The target is a DUF4219 domain-containing protein from Prunus dulcis, or possibly one domain of it.

Target sequence: MASEPGTAELRTPVFNGENYEFWSIRMKTILKSHGLWDLVENGFDVSDPKPGKEEEEGSKVAEVEKSTMAEILMKDARALGLIQSAVSDQIFPKILNEETSKGAWDILKQEFRGDK

Starting nanobody, numbered sequentially along the chain: QVQLVESGGGLVQAGGSLRLSCAVSGRTSSVLVTGWFRQAPGKEREFVATIHLITDKTLYADSVKGRFTISRDTAKNMVFLQMNSLKIEDTALYYCAVDGRRRVFLREAAGSYDYWGQGTQVTVSS

Co-folded model of the target and the binder:
Amino acid sequence: MASEPGTAELRTPVFNGENYEFWSIRMKTILKSHGLWDLVENGFDVSDPKPGKEEEEGSKVAEVEKSTMAEILMKDARALGLIQSAVSDQIFPKILNEETSKGAWDILKQEFRGDK
Amino acid sequence: QVQLVESGGGLVQAGGSLRLSCAVSGRTSSVLVTGWFRQAPGKEREFVATIHLITDKTLYADSVKGRFTISRDTAKNMVFLQMNSLKIEDTALYYCAVDGRRRVFLREAAGSYDYWGQGTQVTVSS
Repeated sequence: MASEPGTAELRTPVFNGENYEFWSIRMKTILKSHGLWDLVENGFDVSDPKPGKEEEEGSKVAEVEKSTMAEILMKDARALGLIQSAVSDQIFPKILNEETSKGAWDILKQEFRGDK
Repeated sequence: QVQLVESGGGLVQAGGSLRLSCAVSGRTSSVLVTGWFRQAPGKEREFVATIHLITDKTLYADSVKGRFTISRDTAKNMVFLQMNSLKIEDTALYYCAVDGRRRVFLREAAGSYDYWGQGTQVTVSS
């Protein structure tokens, strides 16, 4: 990847509370280009597993479960970071407590999308 | 909400190969984990293999490890089971199943899967 002074680069759009629809379309495209939109749109569910199950049955199963969780959490953190970088300091407080990219995205959608 | 259709079963000689397919339709955005199970006559359904559609991590039953490979084609909503070096003991009705709740964890237990196909018969002859 090369970067030059004066080169027109597409910048991550910064949402300031106005023109949500344009911002969201551009941001969705960026998230798709990183392979992250599925996690942002649809989330993931951690409600089933208990760590004790890893220890009692199939240590191989427990290891794969830990590895899968770590990878999904890492990808979600990347998506969350992109969303956080794409809002102004005035907007950031609305999503500062969200621990998932879907949570942050949905707050912005719920508060700013004009929907009938 | 989610429909599953298995195909690719049939009669094959021991030592041969078959490739099973599972076509997933309906609310496919709810699926992150797909597994294969099998049931021989008079036996309980047993786990064969599972794959996570985000991480591509897999689990295999010890009885099929090294001989079977689970894979997927996300663009076509398909999951596959490549079965090599087939044994008479592999004879069973093979089912695909999905966890329709976007769960993070791979599961060996059949009760953790929400939607099931009708199954495709695999018969291995001597």

All structures and outcomes are computed rather than measured, and each change in binding reflects how a structure prediction rates the variant's interface.

The first variant, L32F in CDR1, ranks far lower than the starting design, which remains the reference. Binder L32 only grazes target D38 and F44, yet with phenylalanine there the nanobody cannot be placed reliably. The lost contacts seem too slight to explain this. The larger ring may disturb the neighboring binder loops.

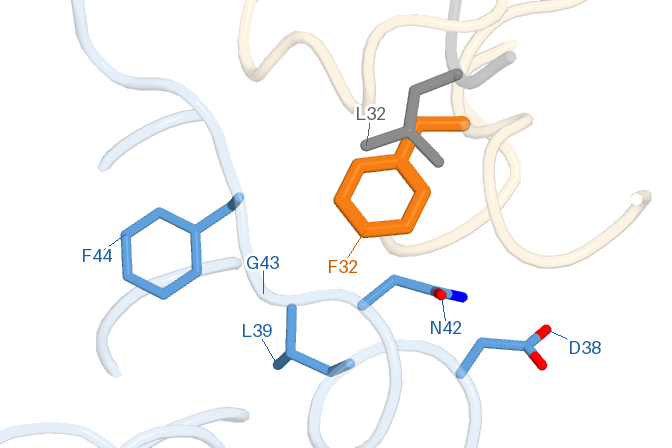
L32F beside target D38, L39, N42, G43 and F44, with the old side chain gray, the new one orange and target residues blue. Each close-up shows one of several predicted models, with close polar atoms joined by dashes; some don't hold up in repeat predictions, and the text doesn't count them.

With S29T/R103Y, the design ranks far lower and its binding mode becomes uncertain. In the reference, CDR1 residue S29 brushes target N42, while R103 in CDR3 lies against target D48 and forms a salt bridge with it. Tyrosine cannot supply that positive charge, making R103Y a plausible contributor, although the paired edits do not separate the causes.

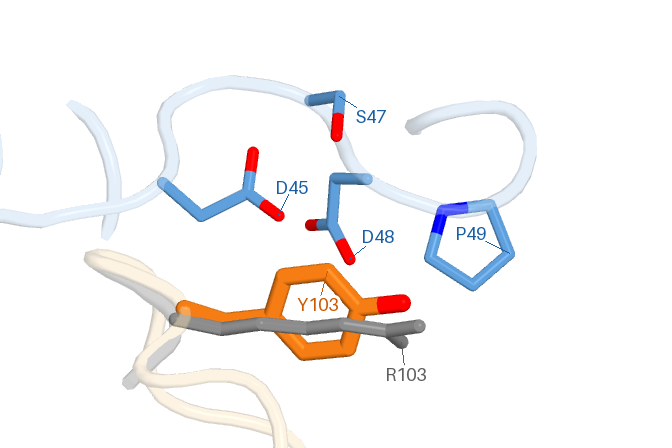
R103Y with target D45, S47, D48 and P49.

T55W/F105Q ranks far lower, with no dependable placement on the target. Binder T55 in CDR2 rests against the helical target residues T68, E71 and I72, and F105 in CDR3 covers target P49, E65 and M69. Tryptophan may be too large for the first site, while glutamine puts a polar amide where a ring met proline and methionine. Either could account for the drop.

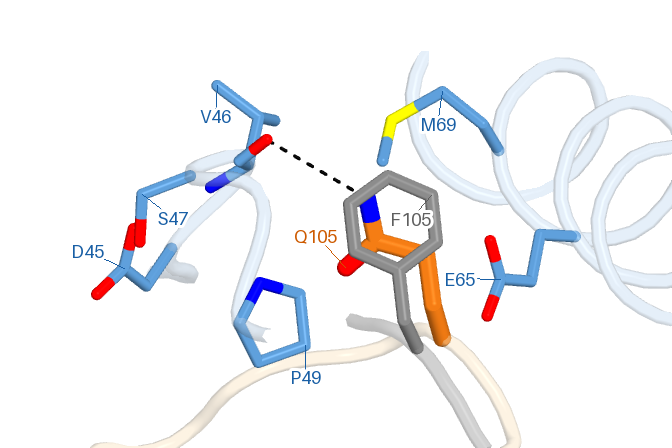
F105Q among target D45, V46, S47, P49, E65 and M69.

The variant L59M/R102L falls far below the reference and has no well-defined pose. Binder L59 in CDR2 touches target V61 and V64, a nonpolar role that methionine could reasonably fill. R102 in CDR3 forms a salt bridge with target D38, lies against N42, hydrogen-bonds to the backbone of N42 and G43, and pairs its own backbone with that of D45. Leucine cannot reproduce the polar side-chain interactions, so R102L is the likelier cause.

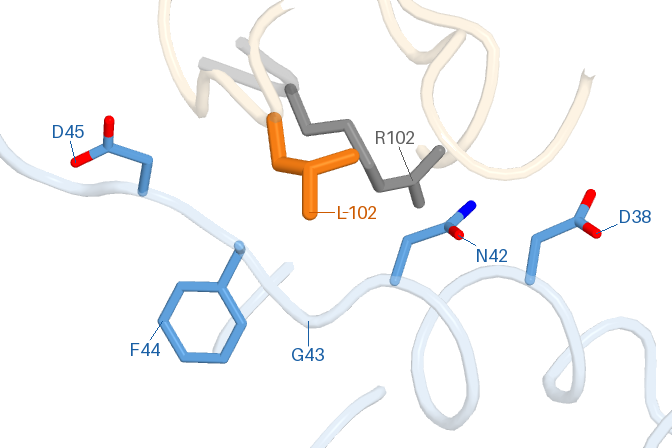
R102L with target D38, N42, G43, F44 and D45.

K57I, in CDR2, ranks lower. Isoleucine keeps the lysine's contact with target S67 and T68 but gives up its hydrogen bond to S67 and its salt bridge with E71. Nearby, binder T55 loses target T68 and binder L59 loses target V64. A new salt bridge between binder D62 and target K60 apparently does not offset this looser fit along the helix in the starting background.

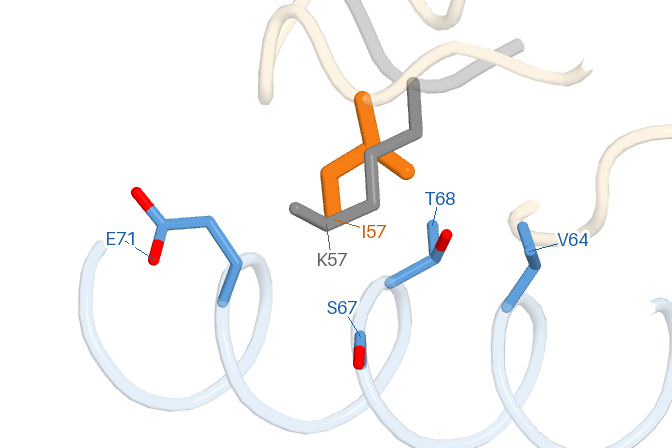
K57I beside target V64, S67, T68 and E71.

For S29R/L59D, the ranking is far lower and the complex is poorly determined. Arginine replaces a small serine at the edge of the site, near target N42, and aspartate replaces the leucine that touched target V61 and V64. A carboxylate would be an unfavorable partner for those valines, but the added bulk and charge in CDR1 may also matter.

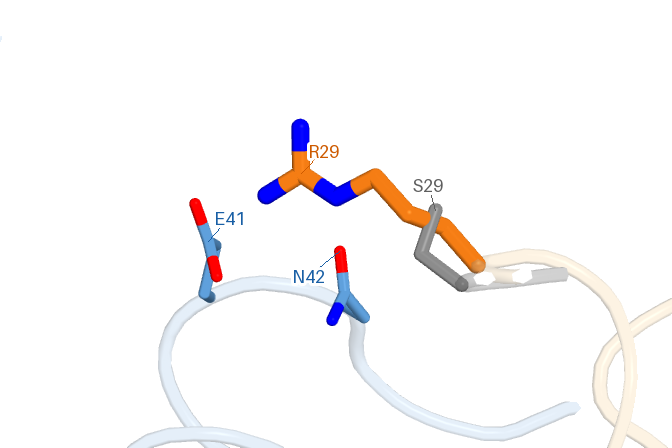
S29R near target E41 and N42, with the variant laid onto the earlier design's pose.

L32G/L59S ranks about level with the reference and is not carried forward. Neither smaller residue makes steady contact with the target, and the interface adjusts elsewhere. Binder V31 reaches target D38, R102 meets target F44, and V104 gains a backbone hydrogen bond to target D48. Meanwhile, binder H52 and T55 lose target T68, and R102 loses its salt bridge with target D38. Both leucines thus appear dispensable, at least when these other contacts can form.

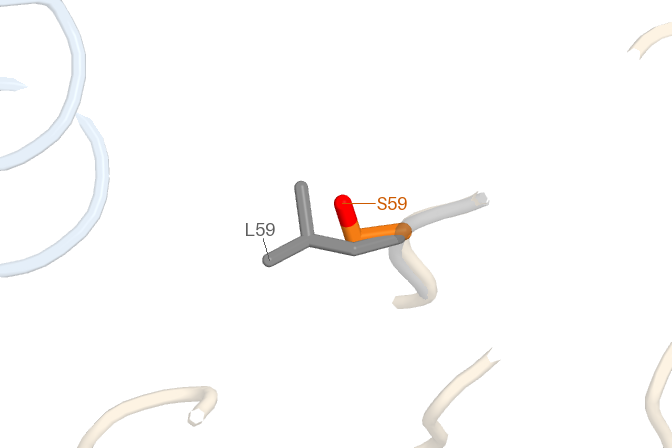
L59S, with the old binder laid onto the new pose and no target residue close enough to be drawn.

The CDR2 pair H52N/I54F ranks lower, and its position on the target is uncertain. In the reference, binder H52 lies against target T68 and I72, and I54 sits against target L39 and K75. Asparagine offers less surface than histidine, while phenylalanine needs more room than isoleucine. Crowding at binder position 54 is one possible explanation, but neither edit is tested alone.

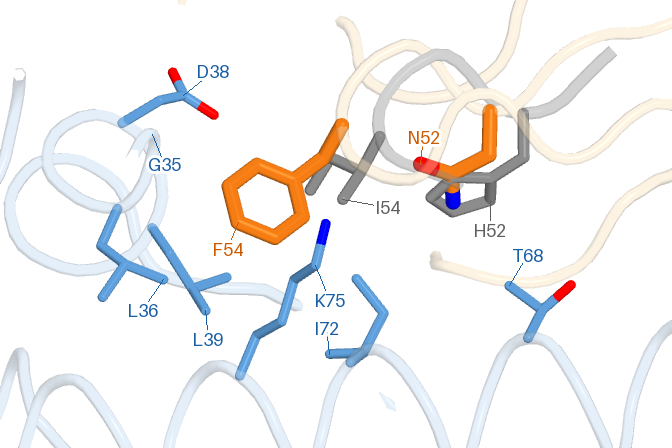
I54F and H52N with target G35, L36, D38, L39, T68, I72 and K75.

On its own, R103N ranks lower. The arginine's close contact and salt bridge with target D48 disappear, leaving an asparagine that only skims target D45. Together with the earlier variant containing R103Y, this suggests that a long, positively charged side chain suits this acidic target loop better than a neutral one.

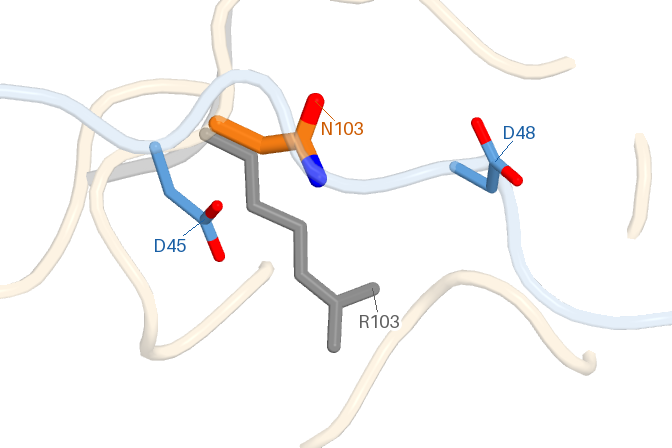
R103N beside target D45 and D48.

T55V ranks higher and becomes the reference. Valine has nearly the shape of threonine, with a methyl group in place of the hydroxyl. It keeps contact with target E71 and I72, though not T68, and its nonpolar surface probably suits I72 better. Elsewhere, binder I54 gains a backbone hydrogen bond to target K75 and binder R107 gains a salt bridge with target D48, while binder V104 loses contact with target M69.

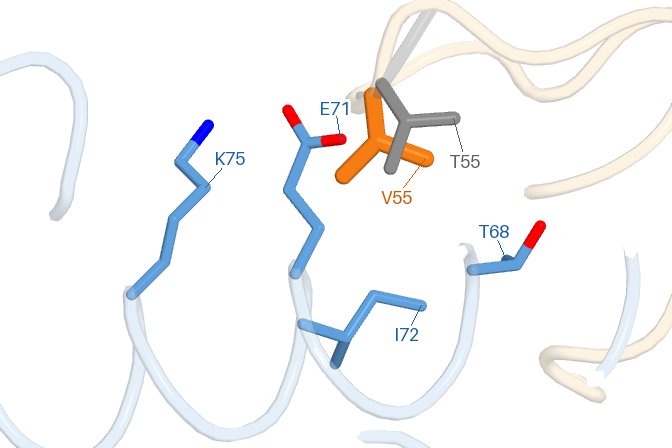
T55V against target T68, E71, I72 and K75.

Added to this reference, I54L/K57I ranks higher again, and both edits are carried forward. Binder L54 retains the contact with target L39 and the backbone hydrogen bond to K75, and also reaches I72. Binder I57 lies against target T68 and E71, giving up the salt bridge with E71 and the contact with S67. Binder V104 regains target M69. Since K57I alone lowered the starting design's rank, either I54L outweighs its cost or isoleucine fits better beside V55 and L54, where the three could form a continuous nonpolar face.

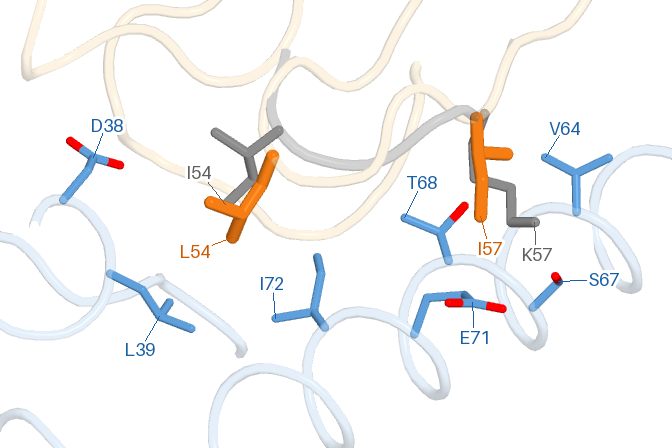
K57I and I54L with target D38, L39, V64, S67, T68, E71 and I72.

L32I/R102G ranks far lower than the updated reference and yields no reliable complex. The CDR1 edit is conservative and affects a residue with only marginal contact to target D38, G43 and F44. Glycine removes the whole side chain that links CDR3 to target D38, N42 and G43, and may also loosen the backbone that pairs with target D45. R102G is therefore the more probable source of the drop.

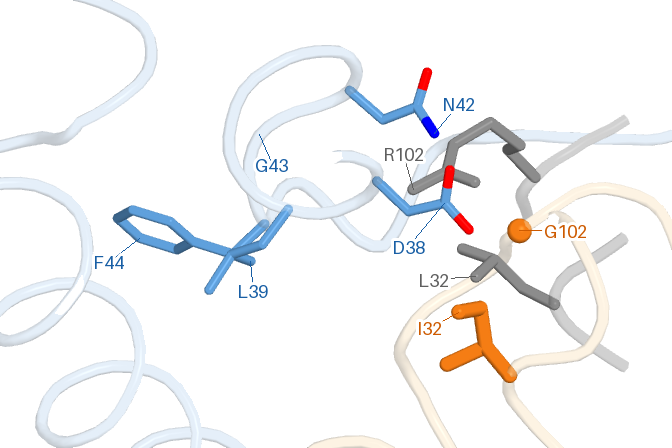
R102G and L32I near target D38, L39, N42, G43 and F44.

A far lower rank also follows S29K/R102T, whose docking is unresolved. Threonine can form hydrogen bonds, but it is uncharged and probably too short to reach the target groups that binder R102 engages. The lysine introduced in CDR1, at a position that just touches target N42, apparently does not stand in for the missing arginine.

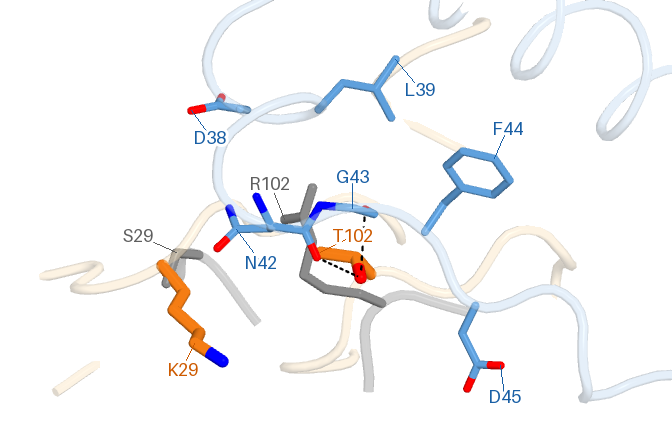
R102T and S29K with target D38, L39, N42, G43, F44 and D45.

L32F, now made in the reference carrying the three CDR2 edits, ranks lower. The leucine's faint contacts with target D38, G43 and F44 give way to a phenylalanine with no steady target partner. The contacts again explain little, but phenylalanine is disfavored in both backgrounds whereas glycine was tolerated alongside L59S, which points to limited room at this position.

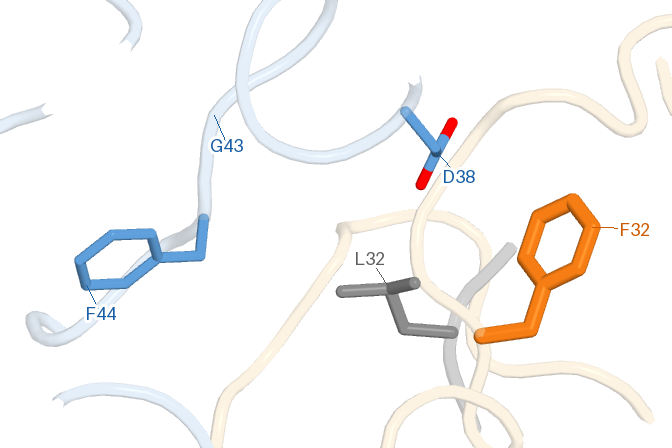
L32F near target D38, G43 and F44.

The rank is essentially unchanged by F105Y/E108Y in CDR3, so the reference stands. Binder F105 touches target D48, P49, E65 and M69, whereas tyrosine there keeps only E65. Binder Y108 makes fuller contact with target V61 than the glutamate did, and binder L59 also meets V61. The gains around this valine may balance the losses at position 105.

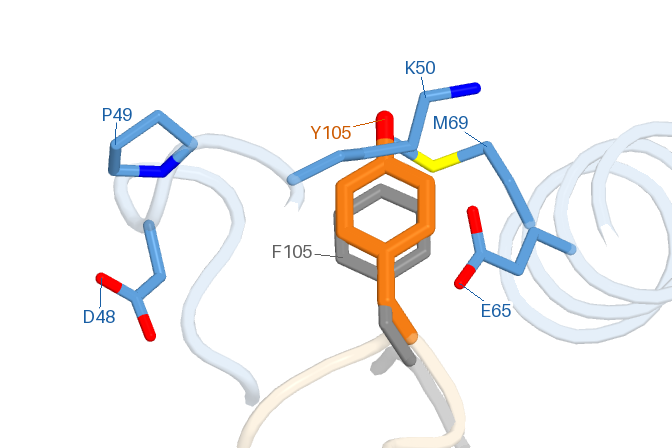
F105Y among target D48, P49, K50, E65 and M69.

S29W/R102I ranks far lower, and no trustworthy pose emerges. Tryptophan adds a large ring near target N42, while isoleucine removes the charge and side-chain hydrogen-bond donors that binder R102 presents to target D38, N42 and G43. Every variant replacing this arginine has dropped sharply. Each includes a second edit, but the pattern across different partners implicates the arginine.

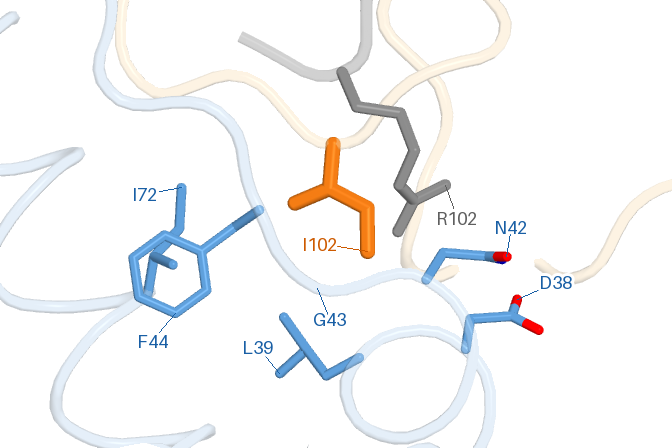
R102I with target D38, L39, N42, G43, F44 and I72.

With H52N/D99Q, the design ranks far higher and becomes the reference. Binder N52 touches target T68 and I72 more lightly than histidine did, and position 99 in CDR3 has no steady target contact before or after, so direct contacts do not explain the gain. Elsewhere, binder F105 reaches target V46, and R107 reaches target E54 and E55. Binder K65 no longer sits near the like-charged target K60, and binder V104 loses target M69. Removing the aspartate's charge may reshape CDR3 or ease its approach to an acidic surface. H52N ranked lower when paired with I54F in the starting design, so its effect may depend on its neighbors, and neither edit can be credited alone.

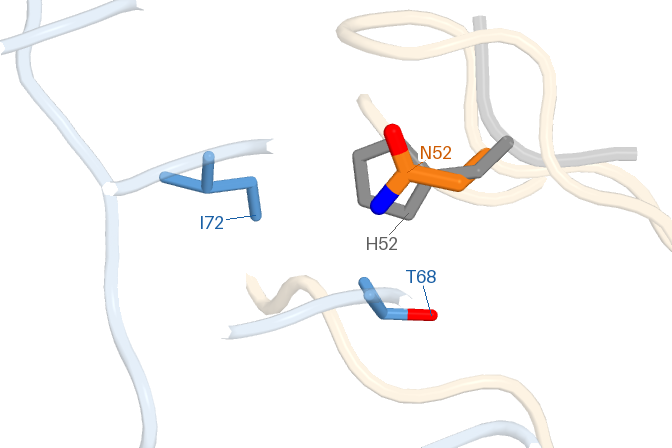
H52N beside target T68 and I72.

This last variant is the best overall. It carries H52N/I54L/T55V/K57I/D99Q, ranks far higher than the starting design and has a confidently predicted interface.

Final sequence: QVQLVESGGGLVQAGGSLRLSCAVSGRTSSVLVTGWFRQAPGKEREFVATINLLVDITLYADSVKGRFTISRDTAKNMVFLQMNSLKIEDTALYYCAVQGRRRVFLREAAGSYDYWGQGTQVTVSS

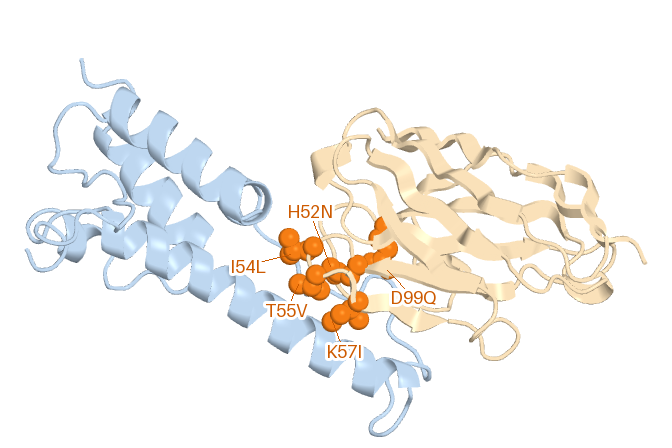
The final complex, with the target pale blue, the binder pale orange and side chains that differ from the start as orange spheres.

Against this target, the predictions favor a positively charged CDR3 facing the acidic residues. Arginine at binder position 102 appears most important, engaging target D38 and the backbone of N42 and G43. In the final model, binder R101 forms a salt bridge with target D45, R103 lies against target D45 and P49, and R107 bridges to target D48 and E65. The backbones of binder R102 and V104 pair with target D45. Nonpolar residues complete this loop, with V104 against target F44, V46 and I72, F105 against target V46, E65 and M69, and L106 against target V64. Target K60 offers a site for negative charge, met by binder D62 and E108.

In CDR2, the predictions favor moderately sized aliphatic side chains: leucine at 54 against target L39, I72 and K75, and valine at 55 against target E71 and I72. Isoleucine at 57 is supported only alongside these two, and N52 and Q99 only as a pair. The predictions argue against replacing binder R102, putting a neutral residue at 103 or placing phenylalanine at 32. With less certainty, because the edits came in pairs, they also disfavor large rings at binder positions 54 and 55, aspartate at 59 and glutamine at 105.